Mutating a minibinder against a Streptococcus DUF6630 family protein

Target, a DUF6630 family protein from Streptococcus: PYDIIESVKILIVIKDILGDKLMTDKEKSIYRDIIHLLTDNTTVHENLEQCLESPKGYLISNFDRFDERGMDEDDNEHDIVWIAIVDELLETGKVVELDCRVELEDFLYVFQPLVDAAGLELSDEWFDEDESVPQWCNILDKKWLSEDTYVAGIDIDSDSYVIFPSQRETLKKLLLLGKQLNHRFDLAKNL

Starting binder: MSSKDKKFEELEKKFEEFQKKAEELEKKAEELEKNGEENPEAVQQLAIKLLIFLEELGKAGVKGKKRRIIFKIIKRVAKIVAEKLEKLL

Folding the sequences together gives this model.
Amino acid sequence: PYDIIESVKILIVIKDILGDKLMTDKEKSIYRDIIHLLTDNTTVHENLEQCLESPKGYLISNFDRFDERGMDEDDNEHDIVWIAIVDELLETGKVVELDCRVELEDFLYVFQPLVDAAGLELSDEWFDEDESVPQWCNILDKKWLSEDTYVAGIDIDSDSYVIFPSQRETLKKLLLLGKQLNHRFDLAKNL
Amino acid sequence: MSSKDKKFEELEKKFEEFQKKAEELEKKAEELEKNGEENPEAVQQLAIKLLIFLEELGKAGVKGKKRRIIFKIIKRVAKIVAEKLEKLL
């Protein structure tokens, strides 16, 4: 038989699940700080300001990219903005995205331009091809220790790894800022 | 087969299992939506199944696009159930 009290409890839980979380002005400011730490590209800054102003508008204007990730305008604003940041960084070569099953040869090929831009060494002799991105990034953290540089990751809740080389102090700032938004930067080895 | 290939295949099987279960819940929700008669017991049972499904999905380790595909189906189920519960209350 029907239980009115139990149904009210269930409805409350369901409505919490369905609720959209809108961004506050403080949260938008934190996103701007993150964006400016990640890139100096003024076109990216302009595009992401439009996203912060209207996340759904940005998604609609870039629908194919979001659709490929399984997103639409019903996704919450914070997820739309987070993906937009990653997509703009991908398009401008500031991060790379690697499938979880990527082969070592492709990992090295895809990551090499970022490693070169950072003035860092990358050698295929360092790696076990039977391992994966987190283990390979752990090796890089050790090899790049004298440069105070680590492989940073951006967690987008996917079967892929989004990574870039980062100085320790920059990564520390990103971790703290991301945490305030309930978004995760980490060492790529921890992903 | 490599370790990472085995993990991928296990998650693929879990994705397919959860997608099928989500589609079954969706069919039940659509039947309730089309039926003009109030059926409080059926609505409550579907709501309970939805919550159990969400708990199990959270433990399954399905991520990214696959989880979004499943969650979009479940959001449709949740919207229908919420509307029906509101009418009953």
């Amino acid at each position: 038989p029907y239980d009115i009290i139990e149904s009210v409890k269930i409805l409350i839980v369901i409505k919490d699940i369905l609720g959209d979380k809108l961004m506050t002005d403080k949260e938008k400011s934190i996103y701007r700080d993150i964006i400016h730490l990640l890139t100096d590209n003024t076109t990216v800054h302009e595009n992401l300001e439009q996203c912060l102003e209207s996340p759904k508008g940005y998604l609609i204007s870039n629908f194919d990219r979001f659709d490929e990730r399984g997103m639409d305008e019903d996704d919450n604003e914070h997820d739309i903005v987070w993906i937009a940041i990653v997509d703009e960084l991908l398009e401008t070569g500031k991060v790379v995205e690697l499938d979880c099953r990527v082969e070592l040869e492709d990992f090295l090929y895809v990551f090499q331009p970022l490693v070169d831009a950072a003035g860092l060494e990358l050698s295929d002799e360092w790696f076990d091809e039977d391992e994966s991105v987190p283990q390979w990034c752990n090796i890089l953290d050790k090899k790049w220790l004298s440069e105070d540089t680590y492989v940073a990751g951006i967690d987008i809740d996917s079967d892929s790894y989004v990574i870039f080389p980062s100085q320790r102090e920059t990564l520390k700032k990103l971790l703290l800022l991301g945490k305030q938004l309930n978004h995760r930067f980490d060492l790529a080895k921890n992903l | 087969m490599s370790s990472k290939d085995k993990k991928f295949e296990e998650l693929e099987k879990k994705f397919e299992e959860f997608q099928k279960k989500a589609e079954e819940l969706e069919k039940k929700a659509e039947e309730l939506e089309k039926n003009g008669e109030e059926n409080p017991e059926a609505v409550q049972q579907l709501a309970i199944k939805l919550l159990i499904f969400l708990e199990e999905l959270g433990k399954a380790g399905v991520k990214g696009k696959k989880r979004r595909i499943i969650f979009k189906i479940i959001k449709r189920v949740a919207k229908i159930v919420a509307e029906k519960l509101e009418k009953l209350l």

Every structure and every effect on binding described here was predicted by computation, not measured.

1. The first mutant combined K63E, K65T and E86H and ranked far worse than the starting design. It could not be placed reliably on the target. Binder Lys63 had rested against target Asp157 and Ser158, Lys65 against Glu68 to Gly70, and Glu86 had paired with target Lys15. Removing positive charge beside acidic residues probably hurt, though no mutation was tested separately.

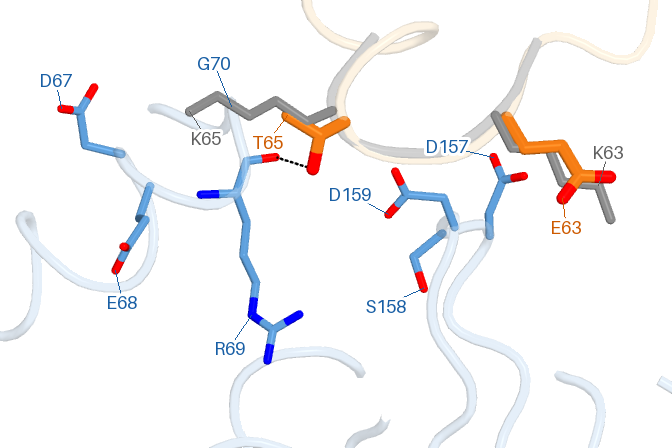
K65T and K63E near target Asp67 to Gly70 and Asp157 to Asp159, with old side chains gray, new ones orange and target residues blue. Dashes in these pictures mark polar contacts in a single prediction; the text counts only contacts that most of the models share.

2. Q44V, A82K and L89Y together left the ranking about level. In the binder's second helix, Val44 gave up glutamine's hydrogen bond to the backbone of target Asp3 and leaned on Tyr2. Binder Lys82 reached target Lys15 and Leu18, while Tyr89 hydrogen-bonded to target Ser7 but left Val8. Gains and losses may have cancelled, and the starting design stayed.

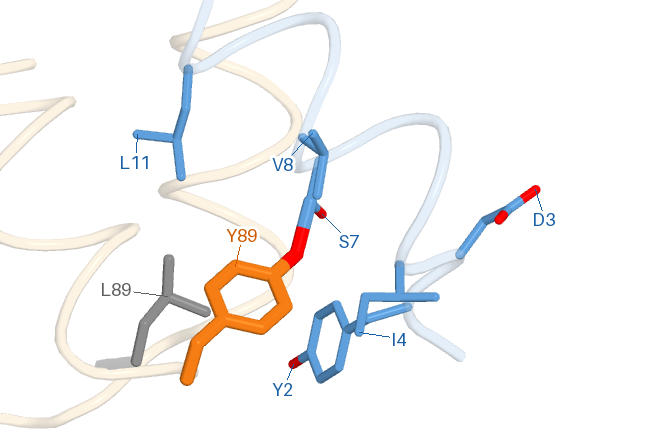
L89Y beside target Ile4, Ser7 and Val8.

3. With R67K alone, the mutant ranked better and became the best design so far. Near the start of the binder's third helix, arginine and lysine both formed a salt bridge with target Asp157. The unchanged contact does not explain the gain.

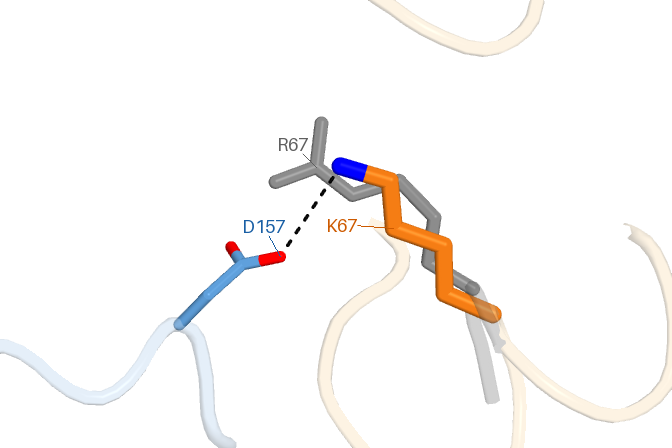
R67K beside target Asp157.

4. A47G made little difference to the ranking and was not kept. Without its methyl group, this position in the binder's second helix only grazed target Ile10. Binder Leu85 now met Ile10 and Gln44 met target Glu6, perhaps compensating.

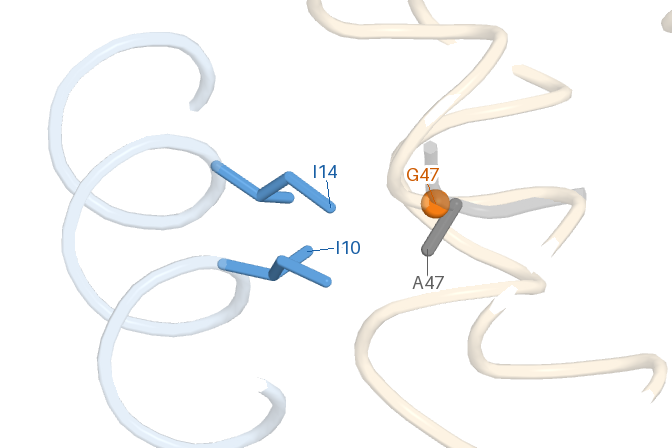
A47G near target Ile10 and Ile14.

5. Combining A47G with L54Y and I69K gave a mutant that ranked better, and all three were carried forward. Binder Leu54 had hardly reached target Ile17, whereas the larger tyrosine lay against it. Gly47 again drew back from target Ile10, which binder Ile48 now touched, and position 69 made no lasting contact before or after. Since A47G alone was neutral, covering Ile17 is a plausible but unproven source of the gain.

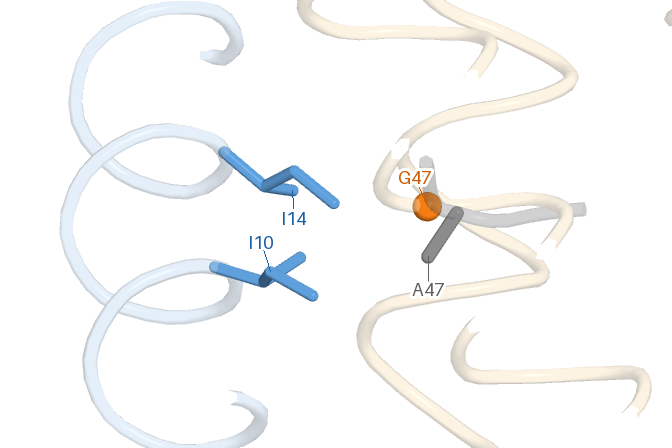
A47G, from the triple mutant, near target Ile10 and Ile14.

6. The L88I mutant ranked about the same and was set aside. At the end of the binder's third helix, either side chain rested on target Tyr2, suggesting that this contact tolerates a change in branching.

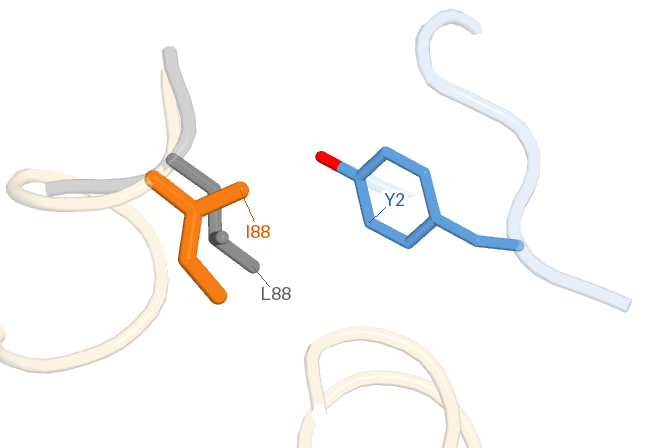
L88I beside target Tyr2.

7. R68M with K75R ranked worse than the best design so far. Binder Arg68 had hydrogen-bonded to the backbone of target Arg69 and touched Met71; methionine, unable to donate that bond, only met Gly70. Binder Arg75 stayed against target Leu18 and exchanged lysine's bond to the Asp74 backbone for a salt bridge with Asp75. That pairing evidently did not offset the losses, which included binder Lys4's contact with target Arg101.

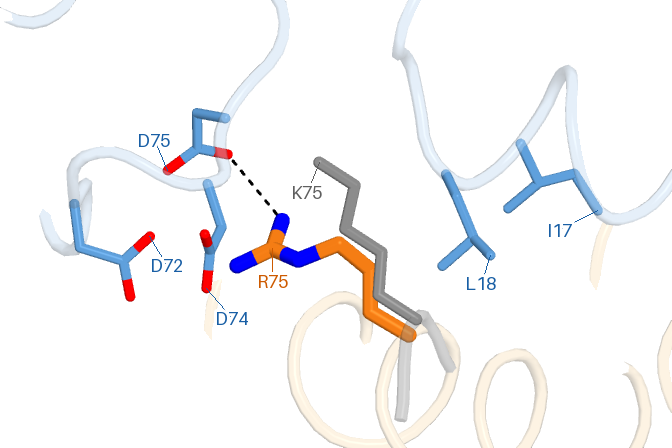
K75R among target Leu18, Asp72, Asp74 and Asp75.

8. The ranking also worsened with Q44Y and V81F. Binder Gln44 had fitted against target Tyr2, Asp3 and Glu6, with a backbone hydrogen bond to Asp3, but tyrosine only skimmed the surface. Binder Phe81 added target Ile10 to valine's contact with Ile14, while binder Ile48 and Leu85 lost Ile10. The larger rings may have crowded their neighbours.

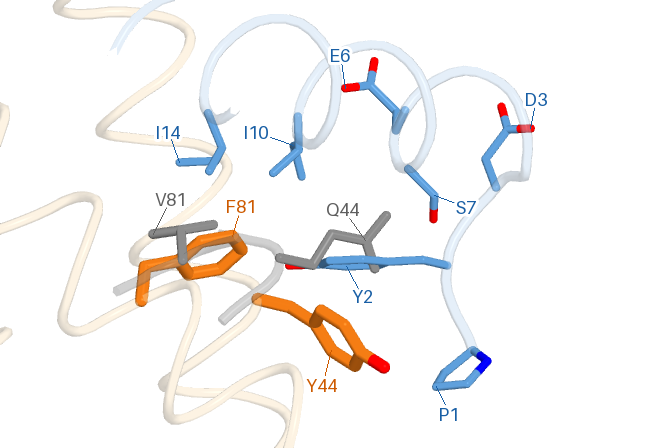
Q44Y and V81F near target Tyr2, Asp3, Glu6, Ile10 and Ile14.

9. L51T ranked roughly level and was not adopted. In the binder's second helix, threonine kept leucine's contacts with target Ile10 and Val13, so a smaller, partly polar side chain seemed sufficient there.

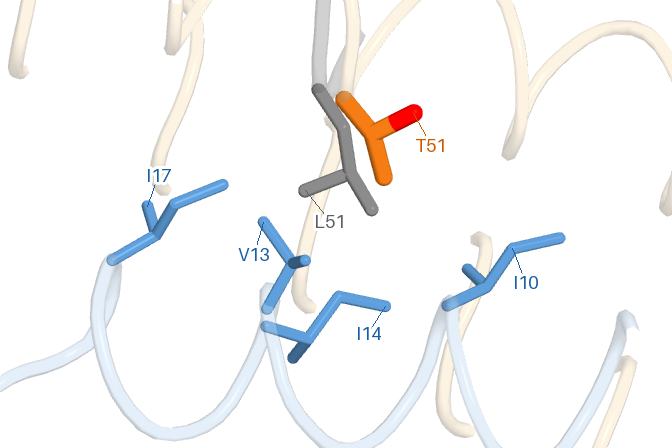
L51T facing target Ile10, Val13, Ile14 and Ile17.

10. A mutant carrying G64P, L88D and L89N ranked far worse. No dependable bound arrangement emerged. The backbone of binder Gly64 had hydrogen-bonded to that of target Asp157, and proline both stiffens a loop and lacks an amide hydrogen. Polar residues also replaced the binder leucines covering target Tyr2, Ile4 and Val8. Either disruption could have been responsible.

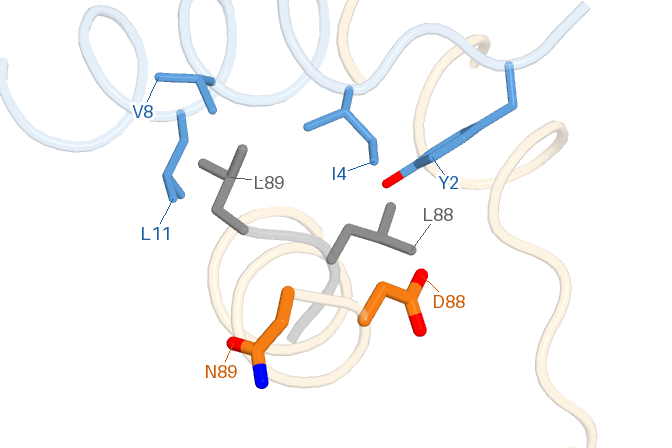
L89N and L88D near target Tyr2, Ile4, Val8 and Leu11.

11. K65R and K67L likewise ranked far worse. Binder Arg65 shifted from target Arg69 and Gly70 to Glu68, and Leu67 lost the salt bridge to target Asp157 without finding another partner. Binder Lys63 gained a salt bridge with target Asp155 but came close to the like-charged Arg184. Losing the charge at 67 is a likely contributor, though it was not isolated.

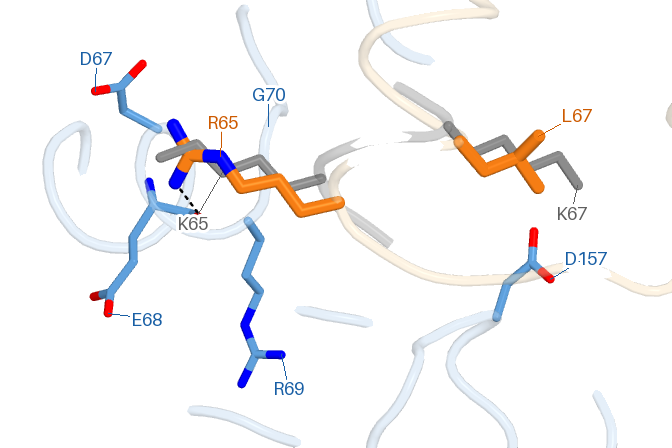
K65R and K67L near target Glu68, Arg69, Gly70 and Asp157.

12. Together, Q44Y, Y54W and K72Y produced a far worse ranking. Binder Tyr44 touched target Tyr2, Glu6 and Ile10 but lacked the bond to Asp3, and Trp54 kept the contact with target Ile17. Tyr72 lost lysine's salt bridge to target Asp72 and hydrogen bond to the Gly70 backbone, and binder Arg68 let go of target Arg69. Weaker polar anchoring may explain the drop.

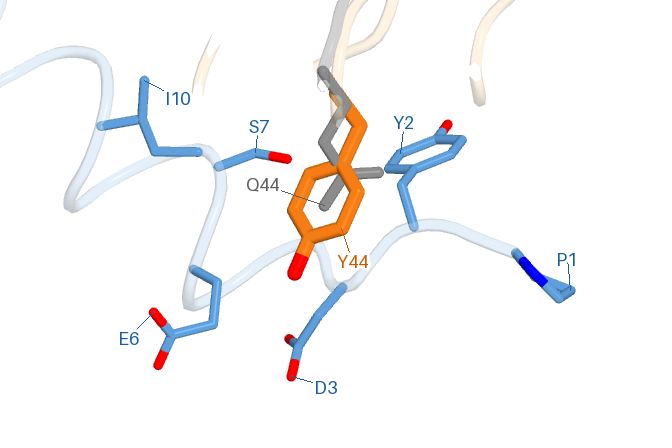
Q44Y among target Tyr2, Asp3, Glu6 and Ile10.

13. The mutant with E41L, K79M and L89F ranked worse. Binder Leu41 loosened glutamate's contact with target Pro1. Met79 settled against target Leu18, which lysine had only brushed, and Phe89 added target Ser7 and Leu11 to its contacts with Ile4 and Val8. More hydrophobic contact did not guarantee a gain, and the contacts leave the cause unclear.

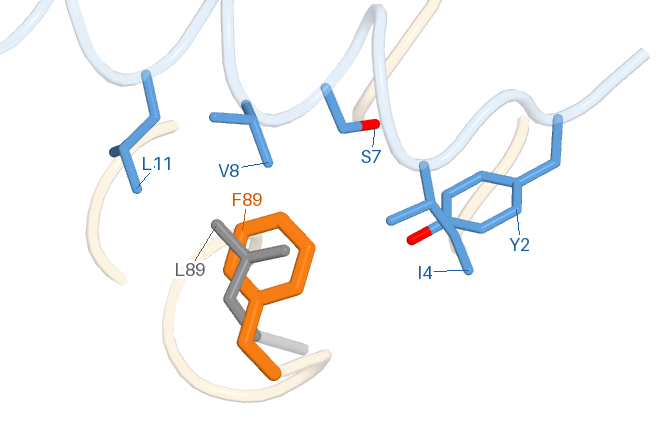
L89F beside target Ile4, Ser7, Val8 and Leu11.

14. F71M and K79R ranked better, and both entered the best design so far. In the binder's third helix, Met71 largely withdrew from target Ile17, which binder Tyr54 still covered, while Arg79 lay against target Leu18. Arginine can offer a hydrophobic stem while remaining charged, which may suit this mostly acidic target, but the two mutations were not separated.

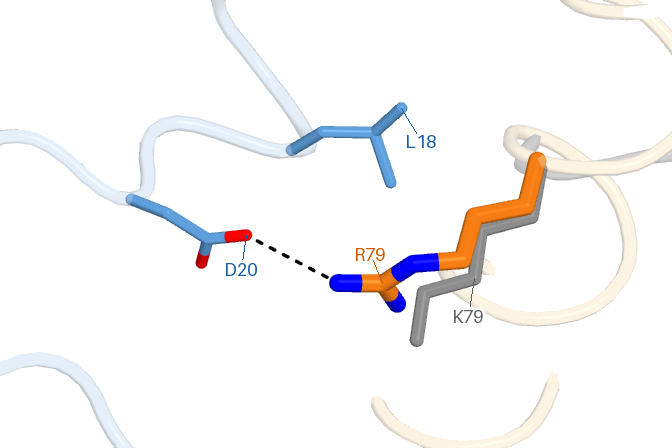
K79R near target Leu18 and Asp20.

15. With F8Q and G64K, the ranking became far worse. In the binder's first helix, Gln8 still met target Arg101, though without an aromatic ring to lay against it. Binder Lys64 kept the backbone bond to target Asp157 and added contact there, but binder Lys65 lost target Gly70. The loop may need glycine's flexibility, or the missing ring may have mattered.

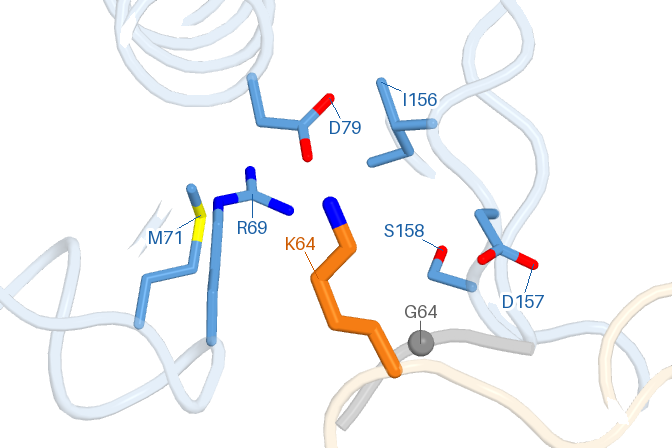
G64K near target Arg69, Met71, Ile156, Asp157 and Ser158.

The best design overall came from mutant 14. It carried A47G, L54Y, R67K, I69K, F71M and K79R, and ranked far better than the start in predicted binding.

Final binder: MSSKDKKFEELEKKFEEFQKKAEELEKKAEELEKNGEENPEAVQQLGIKLLIFYEELGKAGVKGKKKRKIMKIIKRVARIVAEKLEKLL

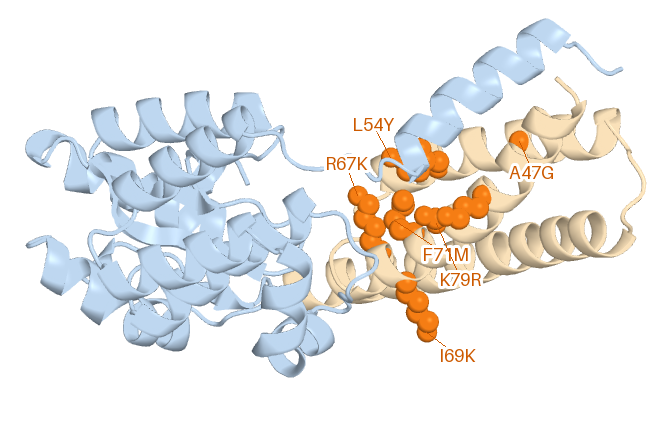
The final complex, with the target pale blue, the binder pale orange and side chains that differ from the start as orange spheres.

The predictions favor hydrophobic cover along the target's first helix, from Ile4 to Leu18, and on neighbouring Tyr2. Binder Ile48, Leu50, Leu51, Val81, Leu85, Leu88 and Leu89 supplied much of it, with Tyr54 on target Ile17 and Arg79 on target Leu18. Modest substitutions at binder positions 47, 51 and 88 were tolerated.

At the target's acidic patches, the predictions favor positive binder side chains: Lys63 and Lys67 by target Asp157, Lys65 and Arg68 along target Arg69 to Met71, and Lys72 by target Asp72 and Asp75. They also favor retaining binder Gly64 in the loop, Glu86 opposite target Lys15, and Lys4 and Phe8 against target Arg101. Changes to avoid are removing those charges, replacing Gly64, putting tyrosine at binder position 44 and making the terminal leucines polar, although each was seen only alongside other mutations.